Interviewer: The target is a ribbon-helix-helix protein of the CopG family from Paracoccaceae, possibly one domain of it: MSYILKLPAERGEQLRQIAAAKNKTVPEIIGDYIRAEIDAQTIPADLPGVEVETTPSELKIIMPGFEGAVPLSQVRILTSALRRADDEAAPEGKEHIRNLRAGIAALSGVSVKRMGGGLKLVSPITGRKYPMAFGVAADLADQIDRATE

The starting minibinder is: NNSEEKEKKLIKMIDYLEEDIELVEEAIKSRKEMLKKAEASSDSDEKRIKFLKSKIKALEKLLKDIKKALKKTKEELRRNREEMARRREEASQ

Modelled complex:
């Protein structure tokens, strides 16, 4: 799930300096660079180890240790949740908005739950969880959109 | 600038609520199509029809609540913009 990269001390410190200057974490800086390379078509846009399959009735998402299925009519609920997860405008202290979001989320066959600096996908059938960074979740939403075009 | 940041958050919230309306309307339409097929079929049981009707009713209530929240949020944005306009006019004297 996580990946450890050993860098020369000078490069690690330089990454921290860039992150501080841009008000981001080091993983976010690396993610921004990777997105730029995807946009330049240096590597494919689809996430490694993530399979997205469609049938006429459903979308199936397969990752290491996780499998989930969503009716095609409800795919936009999932992609919306993936893209919104990092939003600071979350309605803290506004119970009725939280209730509305919970009602909308209940329409999806795969749960998206916030956790710390990222999120996790939860299969309601198996109870299995797949944690991911917010940027990776946005890329997954894009991958899903491409598969359902 | 605090008012400008508040405006950005309100606009984003409005965008989300408008998207939520689209999502729920799509869910309602899908279930109404399923209900129409179930009612037309000689093989459909009454239990499935009752379930679909109940789900549609719940979704229609959710839609009403989202629209109410959107109206309130749009009003809050209008008030915030009026406040910023007053501050700009006062600053130009």
């Amino acid at each position: 799930m996580s990946y450890i990269l050993k860098l020369p001390a000078e490069r690690g410190e330089q990454l921290r300096q860039i992150a501080a200057a841009k008000n981001k974490t080091v993983p976010e800086i690396i993610g921004d660079y990777i997105r730029a390379e995807i946009d330049a078509q240096t590597i494919p846009a689809d996430l490694p180890g993530v399979e997205v399959e469609t049938t006429p009735s459903e979308l199936k998402i397969i990752m290491p240790g996780f499998e989930g299925a969503v009716p095609l009519s409800q795919v936009r609920i999932l992609t919306s949740a993936l893209r919104r997860a990092d939003d600071e405008a979350a309605p803290e202290g506004k119970e009725h908005i939280r209730n509305l979001r919970a009602g909308i989320a209940a329409l999806s066959g795969v749960s998206v739950k916030r956790m710390g600096g990222g999120l996790k996908l939860v299969s309601p059938i198996t109870g299995r969880k797949y944690p991911m960074a917010f940027g990776v979740a946005a890329d997954l939403a894009d991958q899903i959109d491409r598969a359902t075009e | 600038n605090n008012s400008e940041e508040k405006e950005k958050k309100l606009i984003k919230m409005i965008d989300y609520l408008e998207e939520d309306i689209e999502l729920v309307e799509e869910a309602i339409k899908s279930r109404k199509e399923m209900l129409k097929k179930a009612e037309a079929s000689s093989d459909s049981d009454e239990k499935r029809i009752k379930f679909l009707k109940s789900k549609i009713k719940a979704l229609e209530k959710l839609l009403k609540d989202i629209k109410k929240a959107l109206k309130k949020t749009k009003e809050e944005l209008r008030r915030n913009r009026e406040e910023m306009a007053r501050r700009r006019e006062e600053a130009s004297q």

Where do they meet?

Designer: On a largely helical part of the target. The binder's first helix forms salt bridges with Arg76, Arg84 and Asp87, while its second rests against Leu100, Ile104 and Leu107. All structures and binding effects here are computed estimates, untested by experiment.

Interviewer: How does Y16W affect recognition of the target?

Designer: Predicted recognition suffers. Tyr16, on the binder's first helix, lies against target Arg84 and Asp87 and hydrogen-bonds to both. Tryptophan is bulkier and lacks the hydroxyl, but the mutant has no reliable placement, so the cause is uncertain.

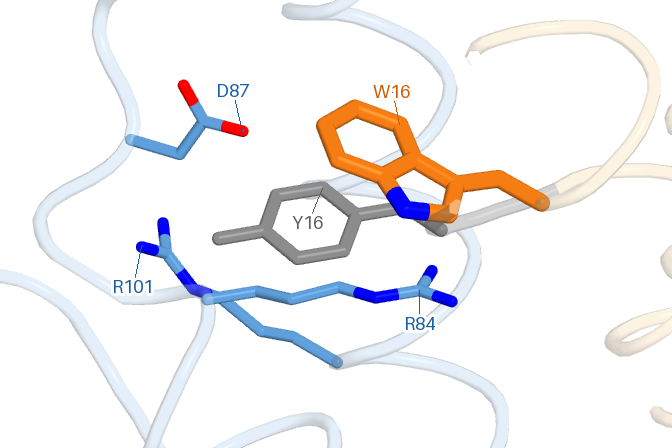
Y16W with target Arg84, Asp87 and Arg101, showing the old side chain in gray, the new in orange and target residues in blue. Only one of the repeated predictions is pictured each time, with dashes for its possible hydrogen bonds; the text counts only contacts that most of the models share.

Interviewer: Is E22W harmful or helpful to the complex?

Designer: Very harmful, in the prediction. The binder's Glu22 forms a salt bridge with target Arg76, which a large neutral ring cannot replace. No dependable binding arrangement emerges.

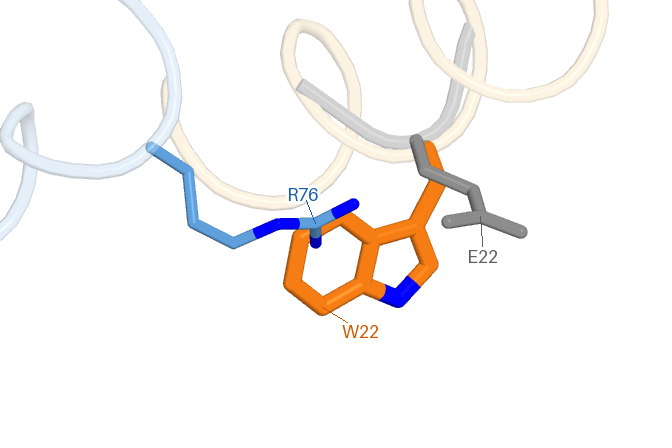
E22W laid onto the earlier design's pose, with target Arg76.

Interviewer: Might the K61E mutant be expected to bind more poorly?

Designer: No, predicted binding is similar. Neither residue makes a lasting target contact from this second-helix position, which may explain why reversing the charge matters little. Binder Ile66 loses touch with target Leu100, and we keep the starting sequence.

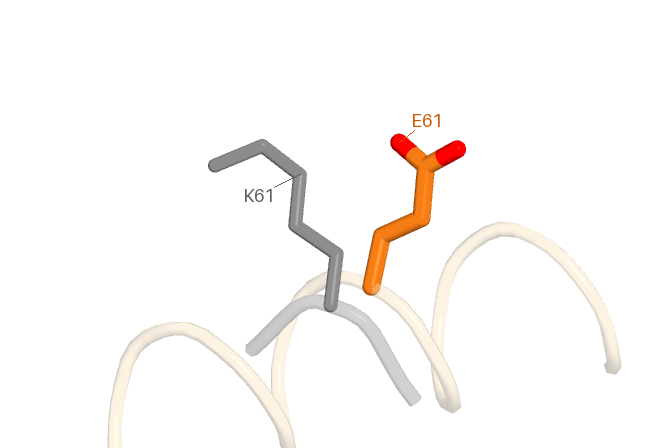
K61E, with no target residue near enough to draw.

Interviewer: Would R31D make the binder better?

Designer: Probably, yes; predicted binding improves, and this becomes the working design. Arg31, on the first helix, only grazes target Gln74 and Leu107, whereas the short aspartate hydrogen-bonds to Ser73. The binder also shifts: its Met13, Leu59 and Asp65 meet target Pro91, Ile104 and Leu100, respectively, while some contacts go, including the Glu22 salt bridge. The gain may reflect both the new bond and the repositioning.

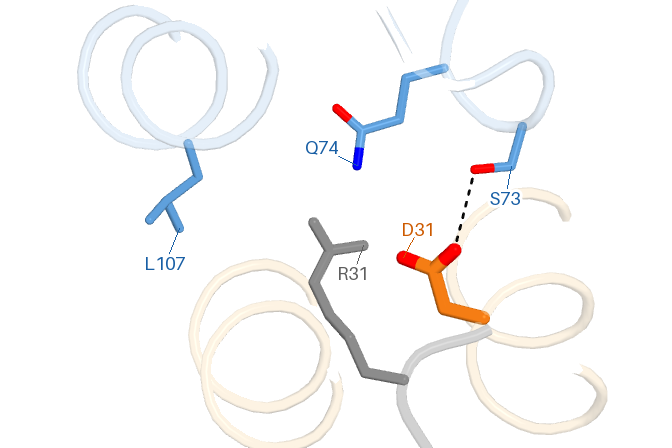
R31D with target Ser73, Gln74 and Leu107.

Interviewer: Can you help me understand the effect of D20R?

Designer: Predicted recognition suffers badly. In the working design, Asp20 on the first helix pairs with target Arg84 and Arg101. A third arginine would presumably repel both, and the mutant finds no convincing position on the target.

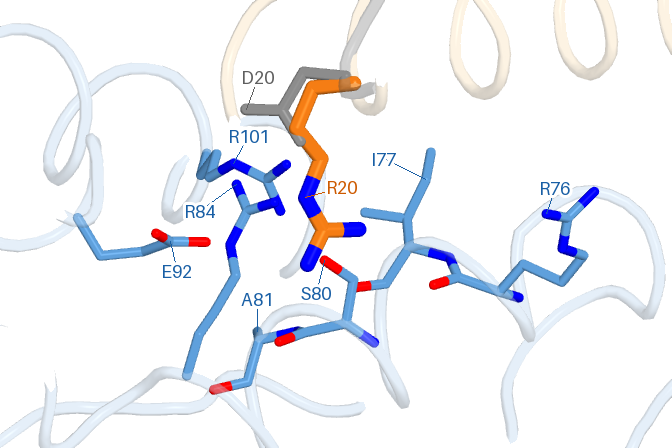
D20R laid onto the earlier design's pose, with target residues including Ser80, Arg84 and Arg101.

Interviewer: Are A58I and L59G together harmful or helpful?

Designer: Neither; they are predicted to be roughly neutral, and we leave them out. On the second helix, Ile58 packs against target Leu107, which alanine only brushed, but Gly59 gives up leucine's contact with Ile104. Binder Glu19 gains a hydrogen bond to target Ser80, and Leu62 meets Gly103. Gains and losses may cancel, though the mutations cannot be judged separately.

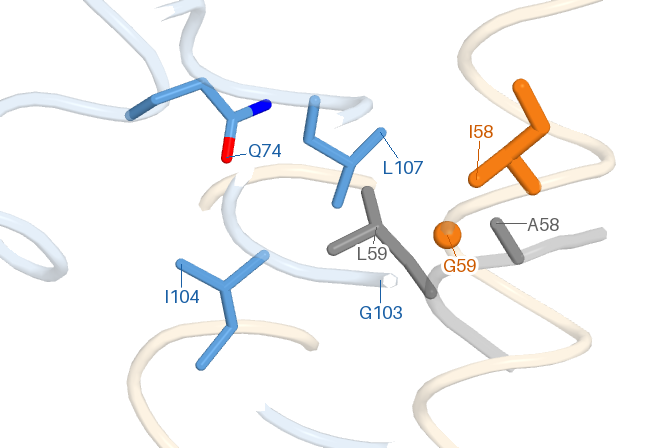
A58I and L59G with target Gln74, Gly103, Ile104 and Leu107.

Interviewer: Might K55Q be expected to weaken binding?

Designer: No, it should bind better by the prediction, and it joins the working design. Lys55, on the second helix, lies against target Leu107; glutamine lies against Pro71 instead. Binder Ala27 also reaches target Ser73, although Leu59 leaves Ile104. A neutral side chain may sit more comfortably than a charge beside these nonpolar residues.

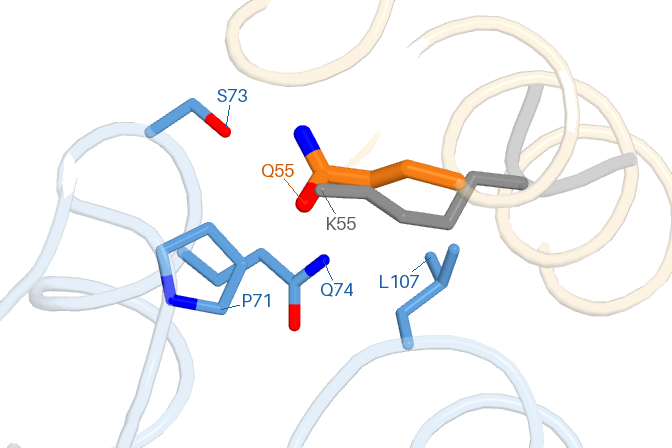
K55Q with target Pro71, Ser73, Gln74 and Leu107.

Interviewer: Would D20S improve the binder?

Designer: Probably not; predicted binding looks far worse. Serine loses aspartate's salt bridge to target Arg84 and merely skims Ile104, while binder Tyr16 lets go of target Asp87. The binder's Asp15 picks up Arg84 and its Gln55 bonds to Gln74, apparently without compensating. Removing the negative charge seems costly even without adding a positive one.

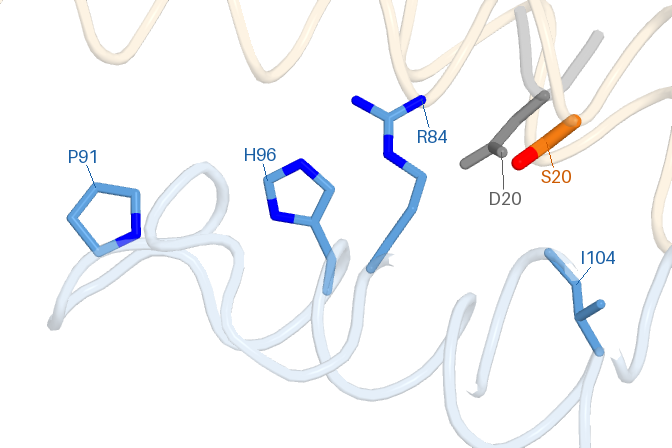
D20S with target Arg84, Pro91, His96 and Ile104.

Interviewer: What do A58L and D65E together do to recognition?

Designer: Predicted recognition improves, so both enter the working design. Both lengthen second-helix side chains. Ala58 touches target Leu107, while leucine covers Ile104 as well. Asp65 has no stable contact at this stage, while glutamate reaches target Leu100. Binder Lys61 and Leu62 also gain contacts with Leu100 and Arg101, respectively. Fuller coverage of this hydrophobic patch is a plausible reason, but neither mutation can take the credit alone.

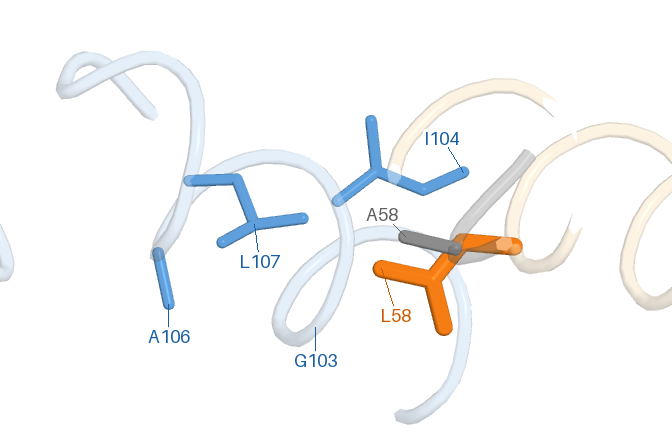
A58L with target Gly103, Ile104, Ala106 and Leu107.

Interviewer: Is combining L23K and L62M harmful or helpful?

Designer: Harmful, as modeled. Lys23 keeps leucine's contacts with target Arg76 and Ile77 and adds Ser80, but brings a positive charge near an arginine. Met62 retains target Arg101 and Ile104 while losing Leu100. Binder Phe51 and Leu58 also lose hydrophobic contacts, though Lys9 gains one with target Ala89. Either mutation could be responsible.

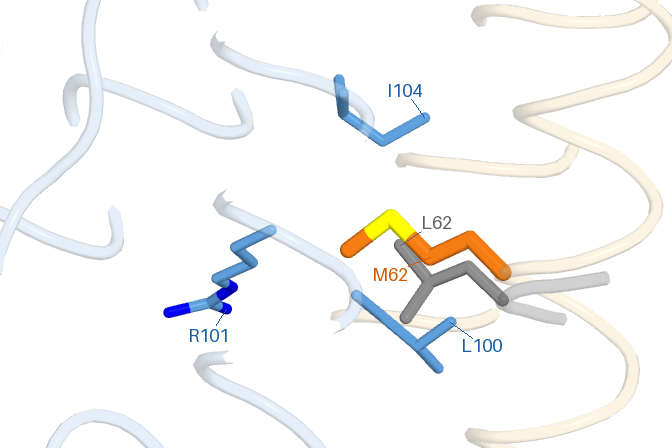
L62M with target Leu100, Arg101 and Ile104.

Interviewer: Might a mutant with M13W and R48Y bind more poorly?

Designer: Yes, much poorer binding is expected. On the first helix, Met13 lies along the target loop at Ala89, Ala90, Pro91 and Lys94. Tryptophan trades Ala89 and Lys94 for Ile97 and Arg101, and binder Tyr16 loses its hold on Ala89 through Pro91. On the second helix, Tyr48 packs against target Ser57, which arginine hardly reaches. The tryptophan may crowd Tyr16, but its effect isn't isolated.

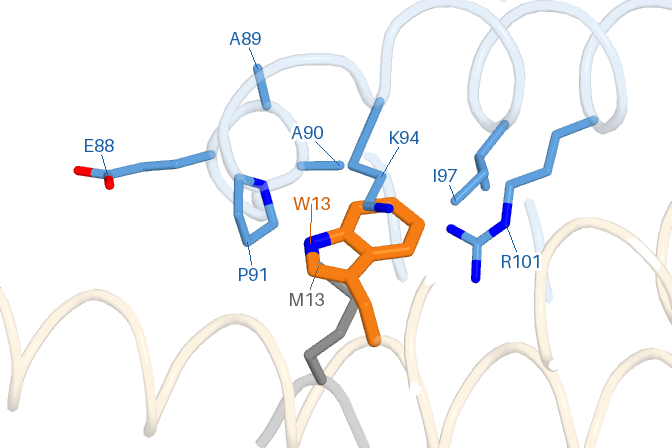
M13W with target residues including Ala89, Pro91, Lys94, Ile97 and Arg101.

Interviewer: Would M13Q alone make the binder better?

Designer: Probably not; predicted binding looks unchanged, and methionine stays. Glutamine, similar in size but polar, keeps only a faint touch on target Ala89. Methionine's loop contacts therefore seem dispensable, despite their extent.

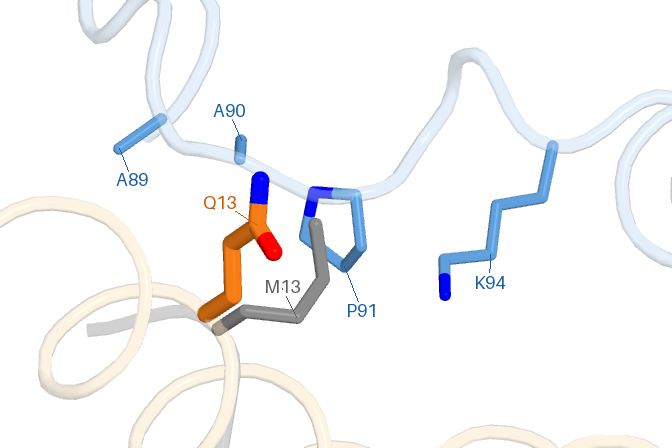
M13Q with target Ala89, Ala90, Pro91 and Lys94.

Interviewer: How does K12H change recognition?

Designer: It suffers in the prediction. The binder's Lys12 forms a salt bridge with target Asp87 and touches Ala89. Histidine still reaches both, but being shorter and mostly uncharged, it offers a hydrogen bond in place of the bridge. Binder Tyr16 also loses its own hydrogen bond to Asp87. Both changes probably loosen the grip on this loop.

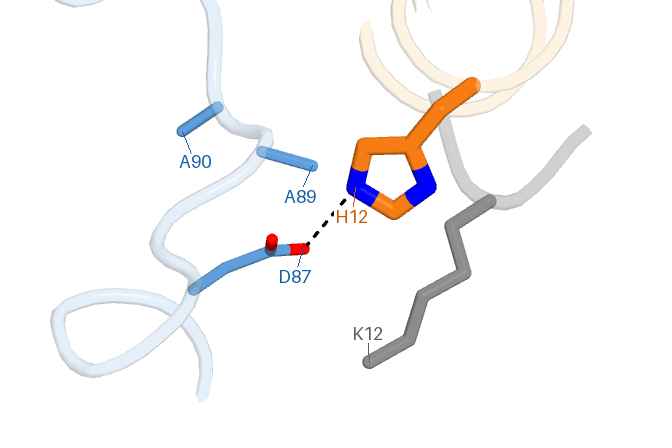
K12H with target Asp87, Ala89 and Ala90.

Interviewer: Is A27V harmful or helpful?

Designer: It is predicted to be harmful. Ala27, on the first helix, sits against target Ser73, whereas valine meets Gln74. Binder Phe51 comes away from target Pro71, and Leu58 from Leu107. The branched side chain may be too bulky for such a close approach.

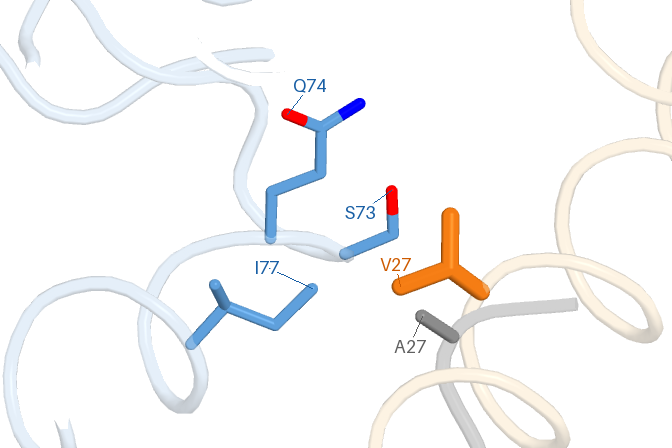
A27V with target Ser73, Gln74 and Ile77.

Interviewer: Might L17V be expected to bind more poorly?

Designer: Yes, poorer binding is predicted. Leu17, on the first helix, packs against target Pro91, and the shorter valine apparently cannot reach it. Binder Phe51, Lys61 and Leu62 each lose a contact too, suggesting that the effect spreads to the second helix.

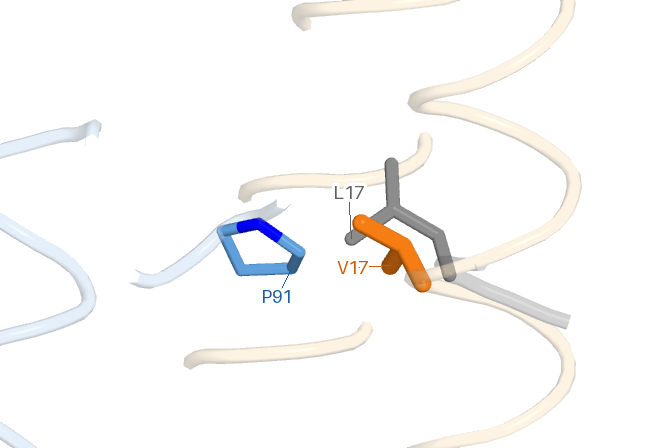
L17V with target Pro91.

Interviewer: Would D20T make the binder better?

Designer: Probably not; it looks far worse in the model. Threonine loses the salt bridges to target Arg84 and Arg101 and holds no contact of its own. The binder shifts, pulling its Lys12 and Met13 from some loop contacts, and new salt bridges from its Lys6 and Asp15 don't rescue it. As with arginine and serine, the missing negative charge is the likely cause.

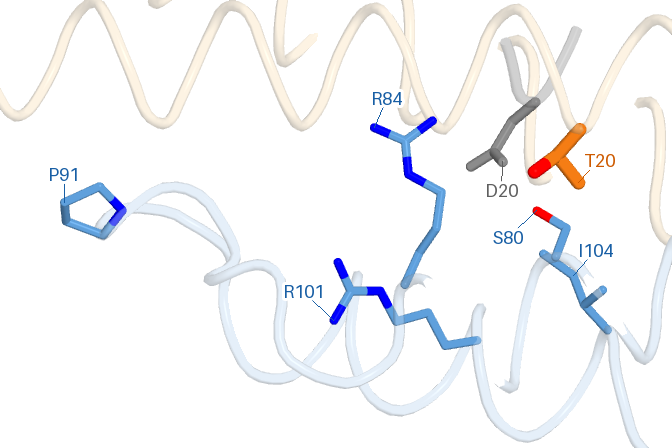
D20T with target Ser80, Arg84, Pro91, Arg101 and Ile104.

Interviewer: What is the effect of Y16F on recognition?

Designer: Predicted recognition suffers. Phenylalanine preserves tyrosine's packing against target Arg84, Asp87 and Ala89 through Pro91, but has no hydroxyl to bond to Asp87. Binder Met13 also loses target Ala90 and Pro91. With the tryptophan result, this suggests that an aromatic ring alone is not enough.

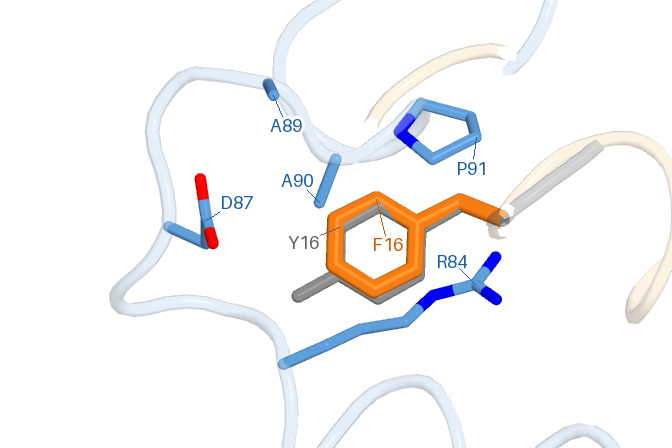
Y16F with target Arg84, Asp87, Ala89, Ala90 and Pro91.

Interviewer: Which design comes out best overall?

Designer: The one carrying R31D, K55Q, A58L and D65E. It is predicted to bind far better than the start, with a confidently modeled interface: NNSEEKEKKLIKMIDYLEEDIELVEEAIKSDKEMLKKAEASSDSDEKRIKFLKSQIKLLEKLLKEIKKALKKTKEELRRNREEMARRREEASQ

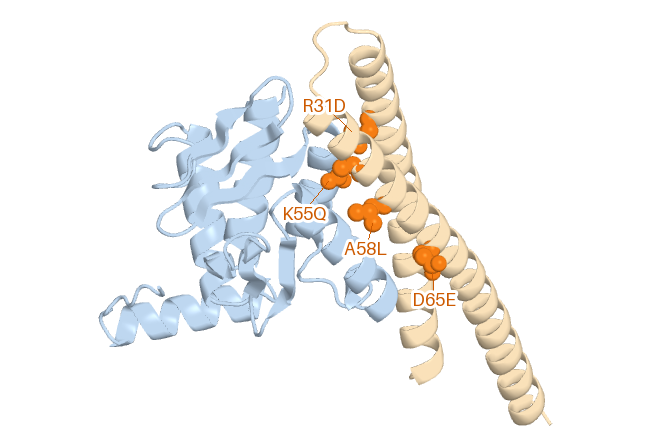
The final complex, with the target pale blue, the binder pale orange and side chains that differ from the start as orange spheres.

Interviewer: What does this target want from a binder?

Designer: On the first helix, the predictions favor Asp20 facing target Arg84 and Arg101, with Lys12 and the Tyr16 hydroxyl holding Asp87. They also favor leucine's reach at position 17 against Pro91, and a small Ala27 and hydrogen-bonding Asp31 beside Ser73.

On the second helix, they favor neutral Gln55 and, as a pair, Leu58 and Glu65 along the target's Leu100, Ile104 and Leu107. Binder position 13 tolerates glutamine, and position 61 tolerated a charge reversal in the starting design.

They argue most strongly against removing the negative charge at binder position 20, placing tryptophan at 22, or combining M13W with R48Y. Replacing Tyr16 with another aromatic residue, or pairing L23K with L62M, is also disfavored.